The target was UPF0122 protein KQ51_00102, from unclassified Candidatus Izimaplasma.

Target sequence: MNILEKSIELISLYDLYQELLTDKQKSYFESYYYDDYSLQEISDNNNVSRNAVHDLLKRTAKKLNDLESALHLKEENKKRQIIISKIRDINDNEDITNLINELEKVE

Starting nanobody, numbered sequentially along the chain: QVQLQESGGGLVQAGGSLRLSCAGSGRIASLYVLAWFRQAPGKEREFVSSILTEGGSTVYRDSVKGRFTIARDNAANAVYLQMNSLKPEDTAVYYCAADYGGDGDHYWGQGTQVTVSS

Backbone model:
């Protein structure tokens, strides 16, 4: 995956794992991916080289992917949602519907 | 697979409002995250806003905070982007995108044009 390509996939991983990142990693990620600051703008704002910003963003993207490869939180959510969908398809009981709605909130 | 379709775009005067909607062929509630991106002519696609399936947490790019609101409606199987106080720089094709998680795939709609005249 292109580590600097703006994509929904990196945003998803960031949401899951951001608390395992340093404050600097979070700040640069959000500036680049949420606010579309250029590498040069982030460099200027933080008084570091453009290459340092690029390298930190690259390491951040790699760390997010490595965390998912080890922990599978995103993959497990997908498996869980597939099962919930199947239950909803065969269910006609309001009490069960309420429990399913509660289960989705826990995630 | 999930198919996403945006609607609600159009031409509006600066200061005006539009509401975009993103509807899916599958259950929107099953998506881990749904986000709006936009792309102006000659520019790269940029993030606008996102909403999580669980908890309903929202994120906005700084330039739209206070003007745009993202909301989910599971009963209507749709996610909306309410855009107020529109500016000419908001002119772009707006795309919704979604990620189920787990398989590395993501899904994009075809886009809806928003044009803000000064």
């Amino acid at each position: 995956m292109n580590i600097l390509e703006k994509s929904i996939e990196l945003i998803s991983l960031y949401d899951l794992y951001q608390e395992l990142l340093t404050d600097k990693q979070k700040s640069y990620f959000e500036s680049y991916y949420y606010d579309d600051y250029s590498l040069q703008e982030i460099s200027d704002n933080n008084n570091v080289s453009r290459n340092a910003v690029h390298d930190l963003l690259k390491r951040t993207a790699k760390k997010l992917n490595d965390l998912e490869s080890a922990l599978h939180l995103k993959e497990e959510n997908k498996k869980r949602q597939i099962i919930i969908s199947k239950i909803r398809d065969i269910n006609d009981n309001e009490d069960i519907t309420n429990l399913i709605n509660e289960l989705e909130k826990v995630e | 697979q999930v198919q996403l379709q945006e609607s609600g775009g159009g031409l509006v005067q600066a200061g005006g409002s539009l509401r975009l909607s993103c509807a899916g062929s599958g259950r929107i509630a099953s998506l881990y995250v749904l986000a709006w991106f936009r792309q102006a002519p000659g520019k790269e696609r940029e993030f606008v806003s996102s909403i999580l399936t669980e908890g309903g947490s929202t994120v906005y790019r700084d330039s739209v905070k206070g003007r745009f609101t993202i909301a989910r409606d599971n009963a209507a199987n749709a996610v909306y982007l309410q855009m107020n106080s529109l500016k000419p720089e908001d002119t772009a094709v707006y795309y919704c995108a979604a990620d189920y998680g787990g398989d590395g795939d993501h899904y994009w709609g075809q886009g809806t044009q928003v044009t803000v005249s000064s």

All structures and effects on binding were predicted computationally, not measured.

The first candidate carried G104S in the binder's CDR3, where Gly104 grazed target Glu9. In our computational screen, G104S was predicted to leave binding about unchanged, and it was not retained. The serine made the same marginal contact, apparently adding little.

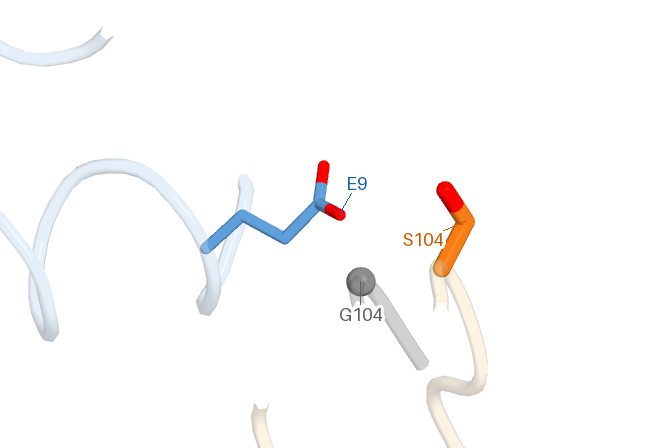
G104S beside target Glu9, with the old side chain in gray, the new one in orange and target residues in blue. Each close-up shows one of several predicted models, with close polar atoms joined by dashes; a bond that most other predictions lack is treated as absent in the text.

G104N+H106L replaced the same glycine along with CDR3 His106, which rested against target Ile8. Introducing the pair lowered the predicted affinity, and the parent sequence was kept. The candidate could not be placed reliably on the target, so neither substitution could be singled out.

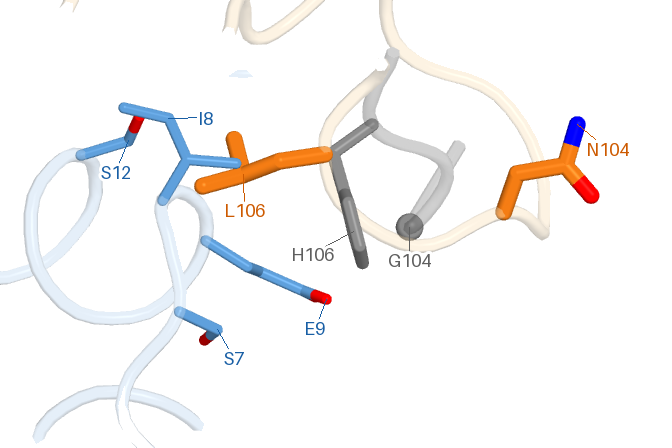
G104N+H106L laid onto the parent's pose, with target Ser7, Ile8, Glu9 and Ser12.

G102S+H106F altered CDR3 Gly102, at the fringe of target Lys74 and Glu75, and again replaced the histidine on target Ile8. The sequence containing them was predicted to bind more loosely and was discarded. Its binding mode was uncertain, leaving the loss unexplained.

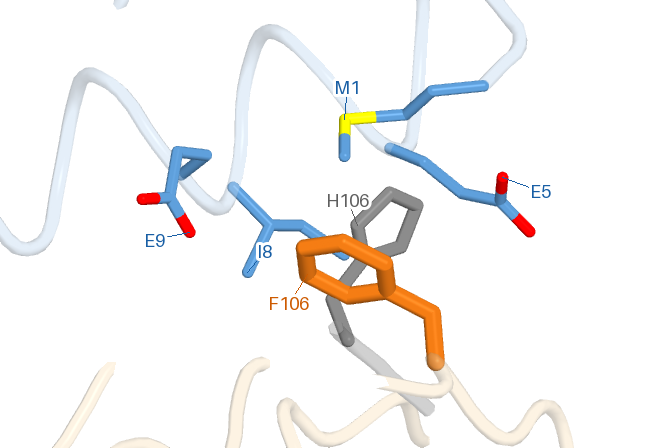
H106F with target Met1, Glu5, Ile8 and Glu9.

S57R replaced a CDR2 serine that had no persistent contact with the target. On this prediction, S57R would make binding stronger, and the candidate became the parent sequence. Arg57 formed a salt bridge with target Asp15, although binder Tyr100 lost its packing on target Lys78. The long, positively charged side chain probably helped by reaching a carboxylate that serine could not.

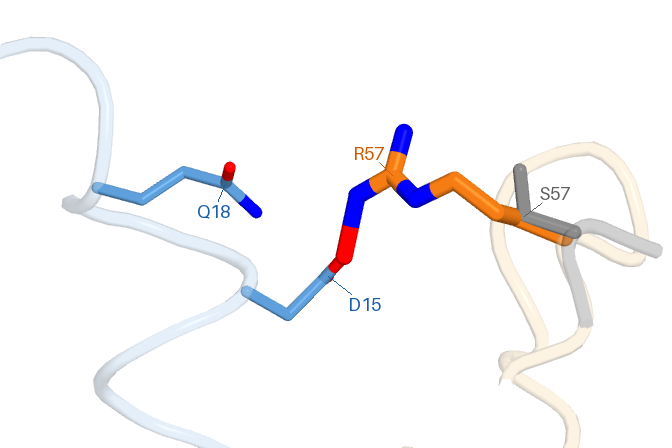
S57R with target Asp15 and Gln18.

A29Y+H106Y placed tyrosines at CDR1 Ala29, which skimmed target Gln81 and Glu104, and at His106, on target Ile8. Against the parent sequence, this variant lost heavily on predicted affinity and was dropped. No dependable pose emerged to show whether one tyrosine or the combination was responsible.

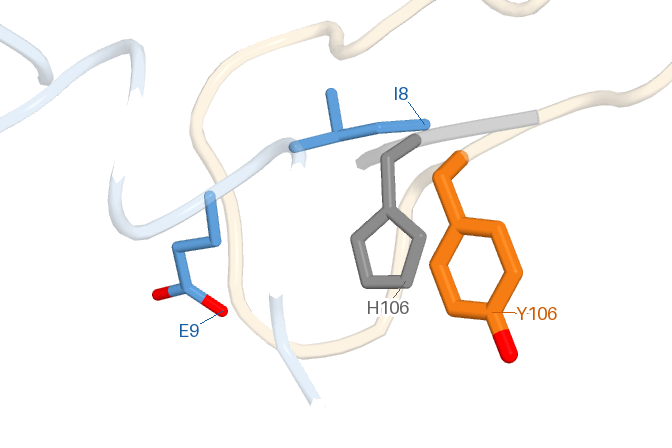
H106Y with target Ile8 and Glu9.

S30K+G102T changed CDR1 Ser30, lightly touching target Gln81 and Ser85, and Gly102, then at the edge of target Lys74 and Lys78. In the screen, the pair was predicted to weaken binding and was not kept. Lys30 packed against target Ser85, while Thr102 packed against and hydrogen-bonded to target Lys78. These added contacts did not explain the decline.

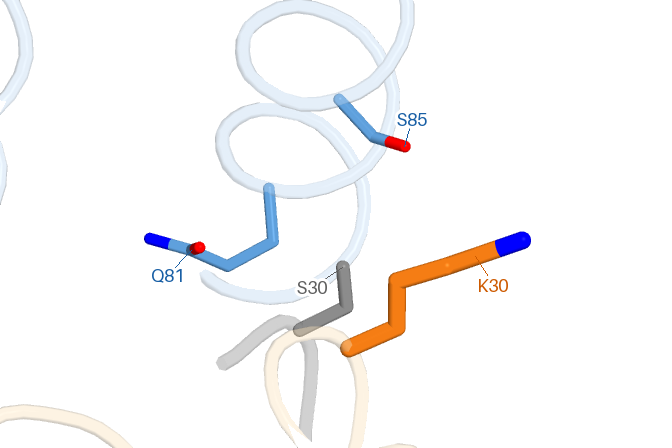
S30K with target Gln81 and Ser85.

L31F+L52I+G55S combined changes at CDR1 Leu31 and CDR2 Gly55, neither in steady contact with the target, with one at CDR2 Leu52, which lay against target Asp15. Introducing all three raised the predicted affinity, and they were carried forward. Ile52 kept the Asp15 contact, while Phe31 and Ser55 remained unengaged. Elsewhere, binder Tyr32 gained packing on target Asp15, and binder Asp99 on target Ile8. The benefit may have come indirectly through loop shape, but could not be assigned to one substitution.

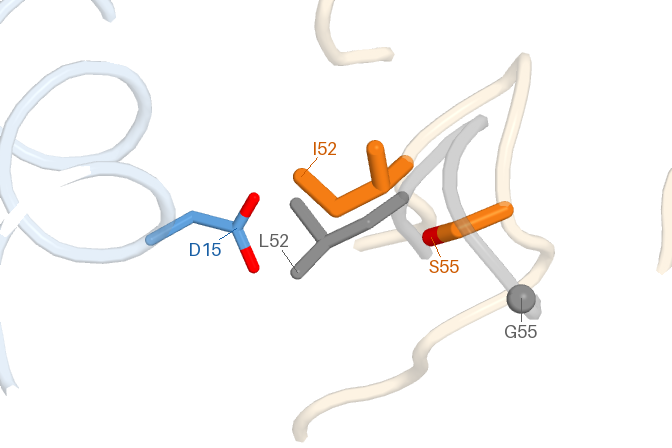
L52I+G55S with target Asp15.

E54G+G104S removed the side chain of CDR2 Glu54, which hydrogen-bonded to target Asn77 and lay against target Glu104, and revisited Gly104 near target Glu9. The sequence containing both was predicted to bind more tightly and became the parent. Gly54 only brushed target Glu104 and Lys105, and Ser104 remained peripheral. Binder Ser55 gained a hydrogen bond to target Glu107, and framework Arg72 a salt bridge to target Glu104. Because G104S alone had been neutral in an earlier parent, E54G was the likelier contributor, perhaps by withdrawing a negative charge from beside the target's acidic C-terminal end.

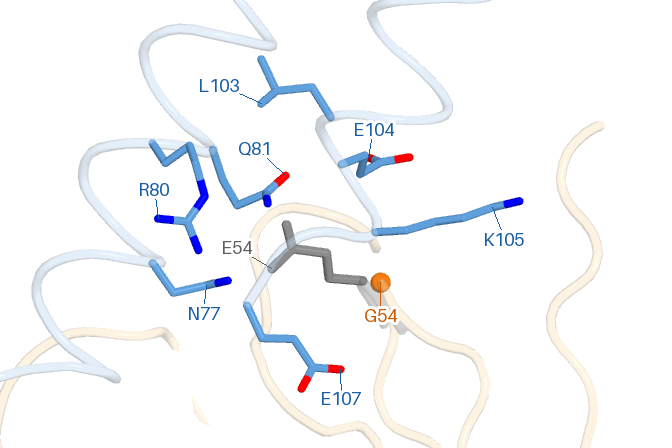
E54G with target Asn77, Gln81, Glu104, Lys105 and Glu107.

Y32F+D99Y changed two extensively engaged binder residues. CDR1 Tyr32 contacted target Ser12, Leu16 and Asn77, and both packed on and hydrogen-bonded to Asp15. CDR3 Asp99 lay against target Ile8 and Glu9, hydrogen-bonded to Ser12 and formed a salt bridge with Lys74. On this prediction, the pair would make binding much weaker, so the parent was retained. The pose was unreliable, but losing the tyrosine hydroxyl, the aspartate charge or both was a plausible cause.

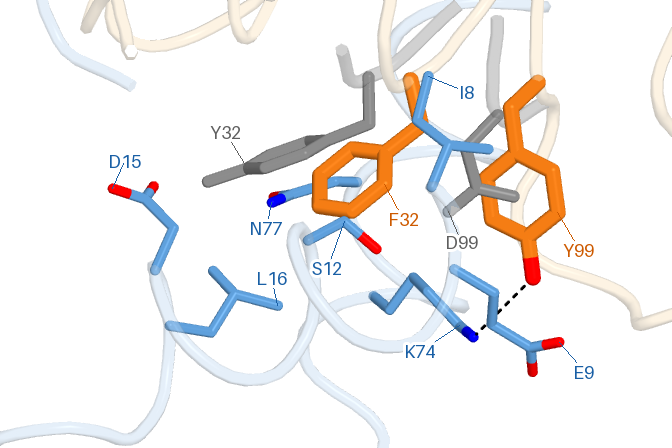
Y32F+D99Y with target Ile8, Ser12, Asp15, Leu16, Lys74 and Asn77.

H106Y was next tested alone, replacing the histidine that sat on target Ile8. Against the parent sequence, the variant lost on predicted affinity and was set aside. Tyr106 still touched only Ile8, suggesting that in this pose the larger ring found no new partner.

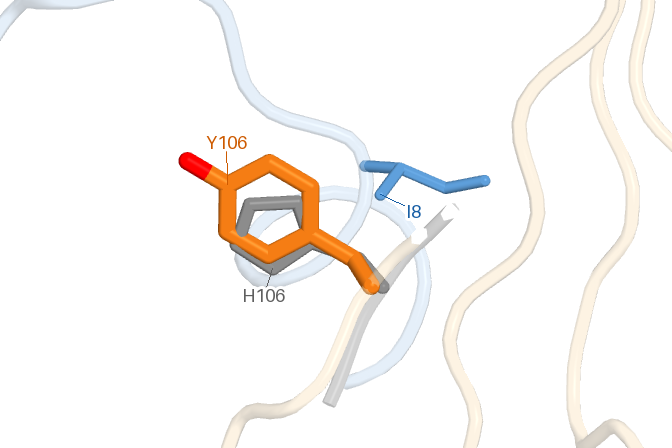
H106Y with target Ile8.

Y100A truncated a CDR3 tyrosine that, in this parent, packed against target Lys78. In the screen, it was predicted to leave binding essentially unchanged and was not adopted. Ala100 scarcely reached Lys78, implying that the ring had contributed little in this pose.

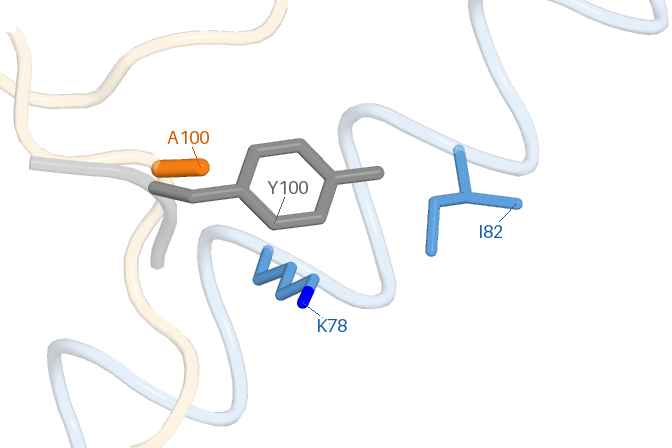
Y100A with target Lys78 and Ile82.

Y32R+S50Q replaced Tyr32, nestled among target Ser12, Asp15, Leu16 and Asn77, and CDR2 Ser50, which grazed target Ile11. Introducing them sharply lowered the predicted affinity, and the parent stood. The complex could not be modelled with confidence. A flexible, charged arginine may have replaced the ring poorly, or glutamine may have crowded the interface.

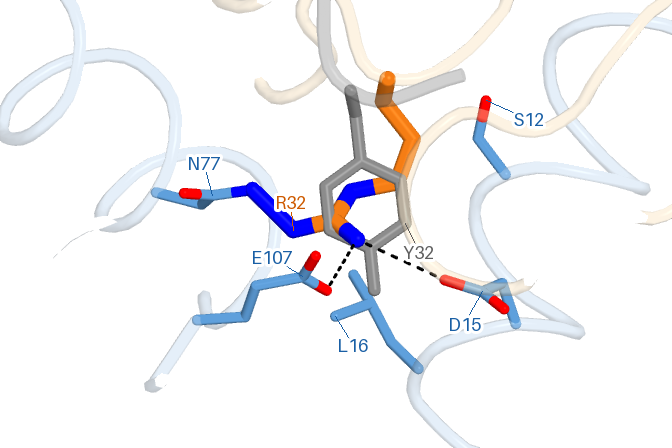
Y32R with target Ser12, Asp15, Leu16, Asn77 and Glu107.

G101A+H106Y added a methyl group at CDR3 Gly101, in slight contact with target Lys74 and Lys78, and again exchanged the histidine on target Ile8. The sequence containing both was predicted to bind more tightly and became the parent. The pose shifted, with Ala101 packing against target Lys78 and Ile82. Tyr106 now lay across target Met1, Glu5, Ile8 and Glu9, hydrogen-bonding to the side chain and backbone of Glu9. Binder Tyr32 left target Ser12 and Asp15, gaining packing on Lys78 and a hydrogen bond to Asn77, while the backbone of binder Ala29 bonded to target Gln81. Since H106Y alone had been unfavorable in the same parent, Ala101 probably enabled a pose that suited the tyrosine. G101A was not tested alone.

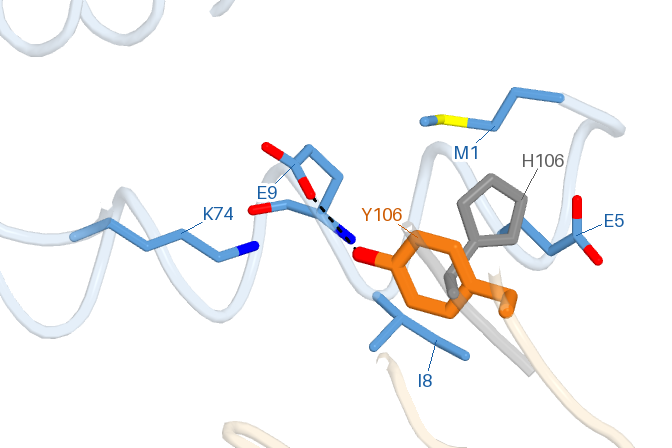
H106Y with target Met1, Glu5, Ile8, Glu9 and Lys74.

Y32F+R57I altered Tyr32, now against target Lys74, Asn77 and Lys78 and hydrogen-bonded to Asn77, and Arg57, salt-bridged to target Asp15. On this prediction, the pair would make binding far weaker, and it was rejected. No trustworthy pose was obtained. Both substitutions removed polar groups that had partners on the target, and either loss could have mattered.

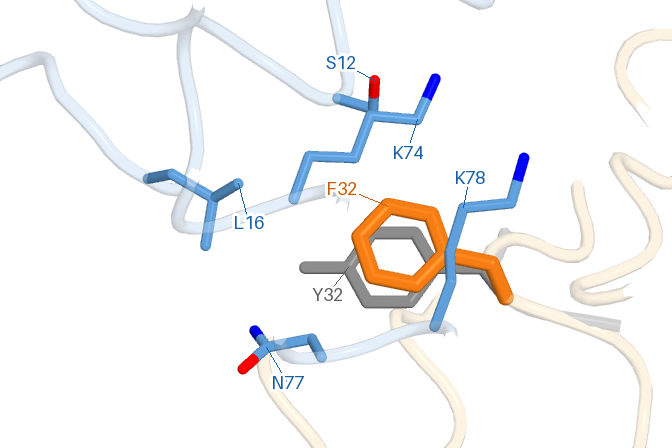
Y32F with target Ser12, Leu16, Lys74, Asn77 and Lys78.

I52L+Y106E restored leucine at binder position 52, against target Asp15, and replaced Tyr106, which spanned target Met1, Glu5, Ile8 and Glu9. Against the parent sequence, the variant lost by a wide margin on predicted affinity and was discarded. Leu52 kept the Asp15 contact, but Glu106 only packed on target Ile8 and hydrogen-bonded to its backbone. Framework Phe37, Arg45 and Trp108 all lost contact with target Leu4. Trading a broad ring for a negative charge near target Glu5 and Glu9 was the likelier cause, although it was not isolated.

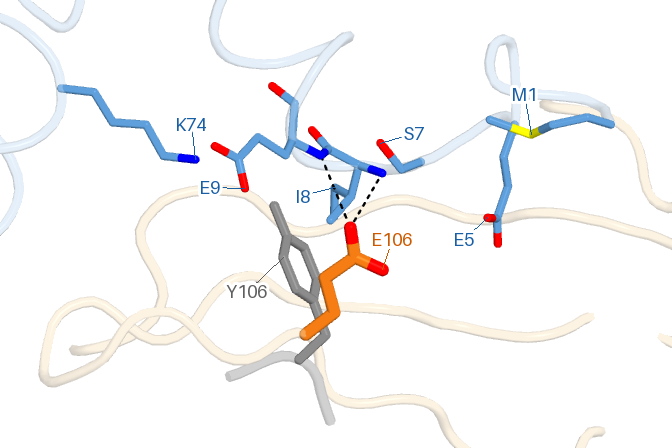
Y106E with target Met1, Glu5, Ile8 and Glu9.

A29Y+V33I enlarged two CDR1 residues: Ala29, whose backbone hydrogen-bonded to target Gln81, and Val33, which packed on target Ile8 and Ser12. In the screen, the pair was predicted to strengthen binding and was carried forward. Tyr29 lay against target Ser85 and hydrogen-bonded to Asp89, while Ile33 kept the valine's partners. Binder Tyr100 gained packing on target Ile82, and binder Ser55 lost packing on target Glu107. Longer reach at position 29 and fuller packing at 33 could each have helped. A29Y had earlier appeared in a much poorer candidate, so its effect probably depended on the surrounding sequence and pose.

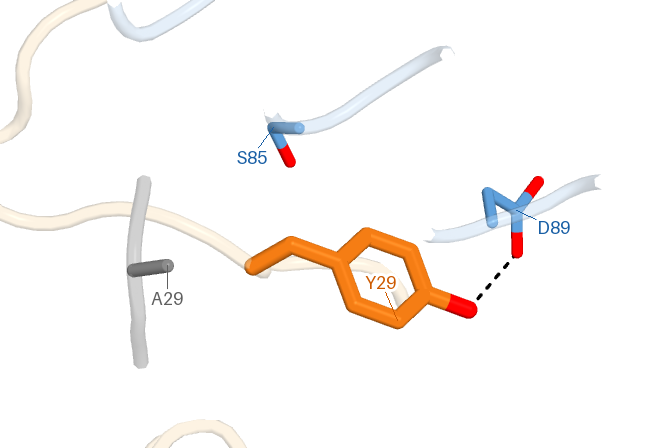
A29Y with target Ser85 and Asp89, the old binder laid onto the new pose.

D99E lengthened binder Asp99, which formed salt bridges with target Lys74 and Lys78 but also lay near the like-charged Glu9. Introducing it kept the predicted affinity about the same, and the parent was retained. Glu99 preserved the salt bridges and was no longer close to Glu9, while binder Tyr100 lost its backbone hydrogen bond to target Lys78 and its packing on Ile82. These changes may have offset one another.

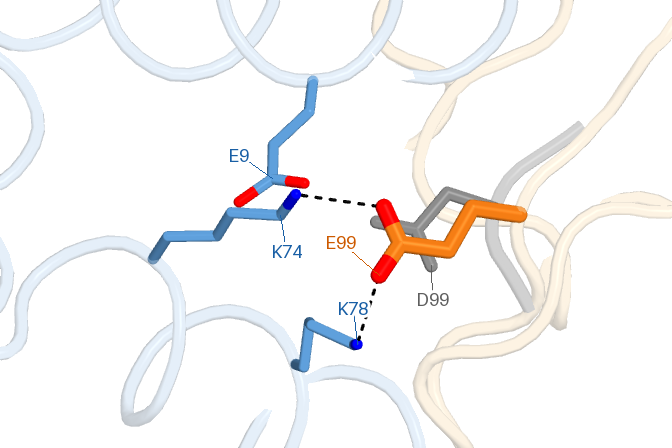
D99E with target Glu9, Lys74 and Lys78.

The best design overall carried A29Y+L31F+V33I+L52I+E54G+G55S+S57R+G101A+G104S+H106Y. It was predicted to bind far more strongly than the starting nanobody, through a confidently modelled interface.

Final sequence: QVQLQESGGGLVQAGGSLRLSCAGSGRIYSFYILAWFRQAPGKEREFVSSIITGSGRTVYRDSVKGRFTIARDNAANAVYLQMNSLKPEDTAVYYCAADYAGDSDYYWGQGTQVTVSS

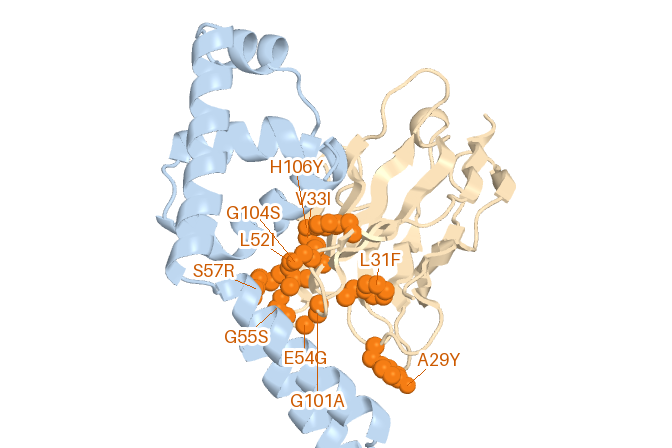
The final complex, with the target in pale blue, the binder in pale orange and side chains that differ from the start as orange spheres.

Overall, the predictions favored hydrophobic and aromatic cover for the target's N-terminal helix. Binder Ile33, Ala35, Phe37 and Tyr106 gathered on target Ile8, with Phe37, Arg45 and Trp108 on Leu4, and Phe47 on Ile11 and Tyr34. They also favored complementary charges: binder Arg57 opposite target Asp15, Arg61 opposite Asp36, Arg27 opposite Asp89, Arg72 opposite Glu104, and either acidic residue at position 99 opposite Lys74 and Lys78. Of these pairings, only the one at 57 was shown to help by a single substitution.

Along the target helix from Lys74 to Asp89, the favored binder offered tyrosines at 32 and 29, able both to pack and to hydrogen-bond, and a small alanine at 101 against Lys78 and Ile82. Tyrosine at 106 was favored only alongside that alanine. Position 104 tolerated serine, and position 100 tolerated alanine before the pose shifted. The predictions argued against acidic side chains at binder positions 54 and 106, beside the target's own glutamates, and against replacing Tyr32 or removing the charge at 57 or 99, although each of these cautions came from combined substitutions.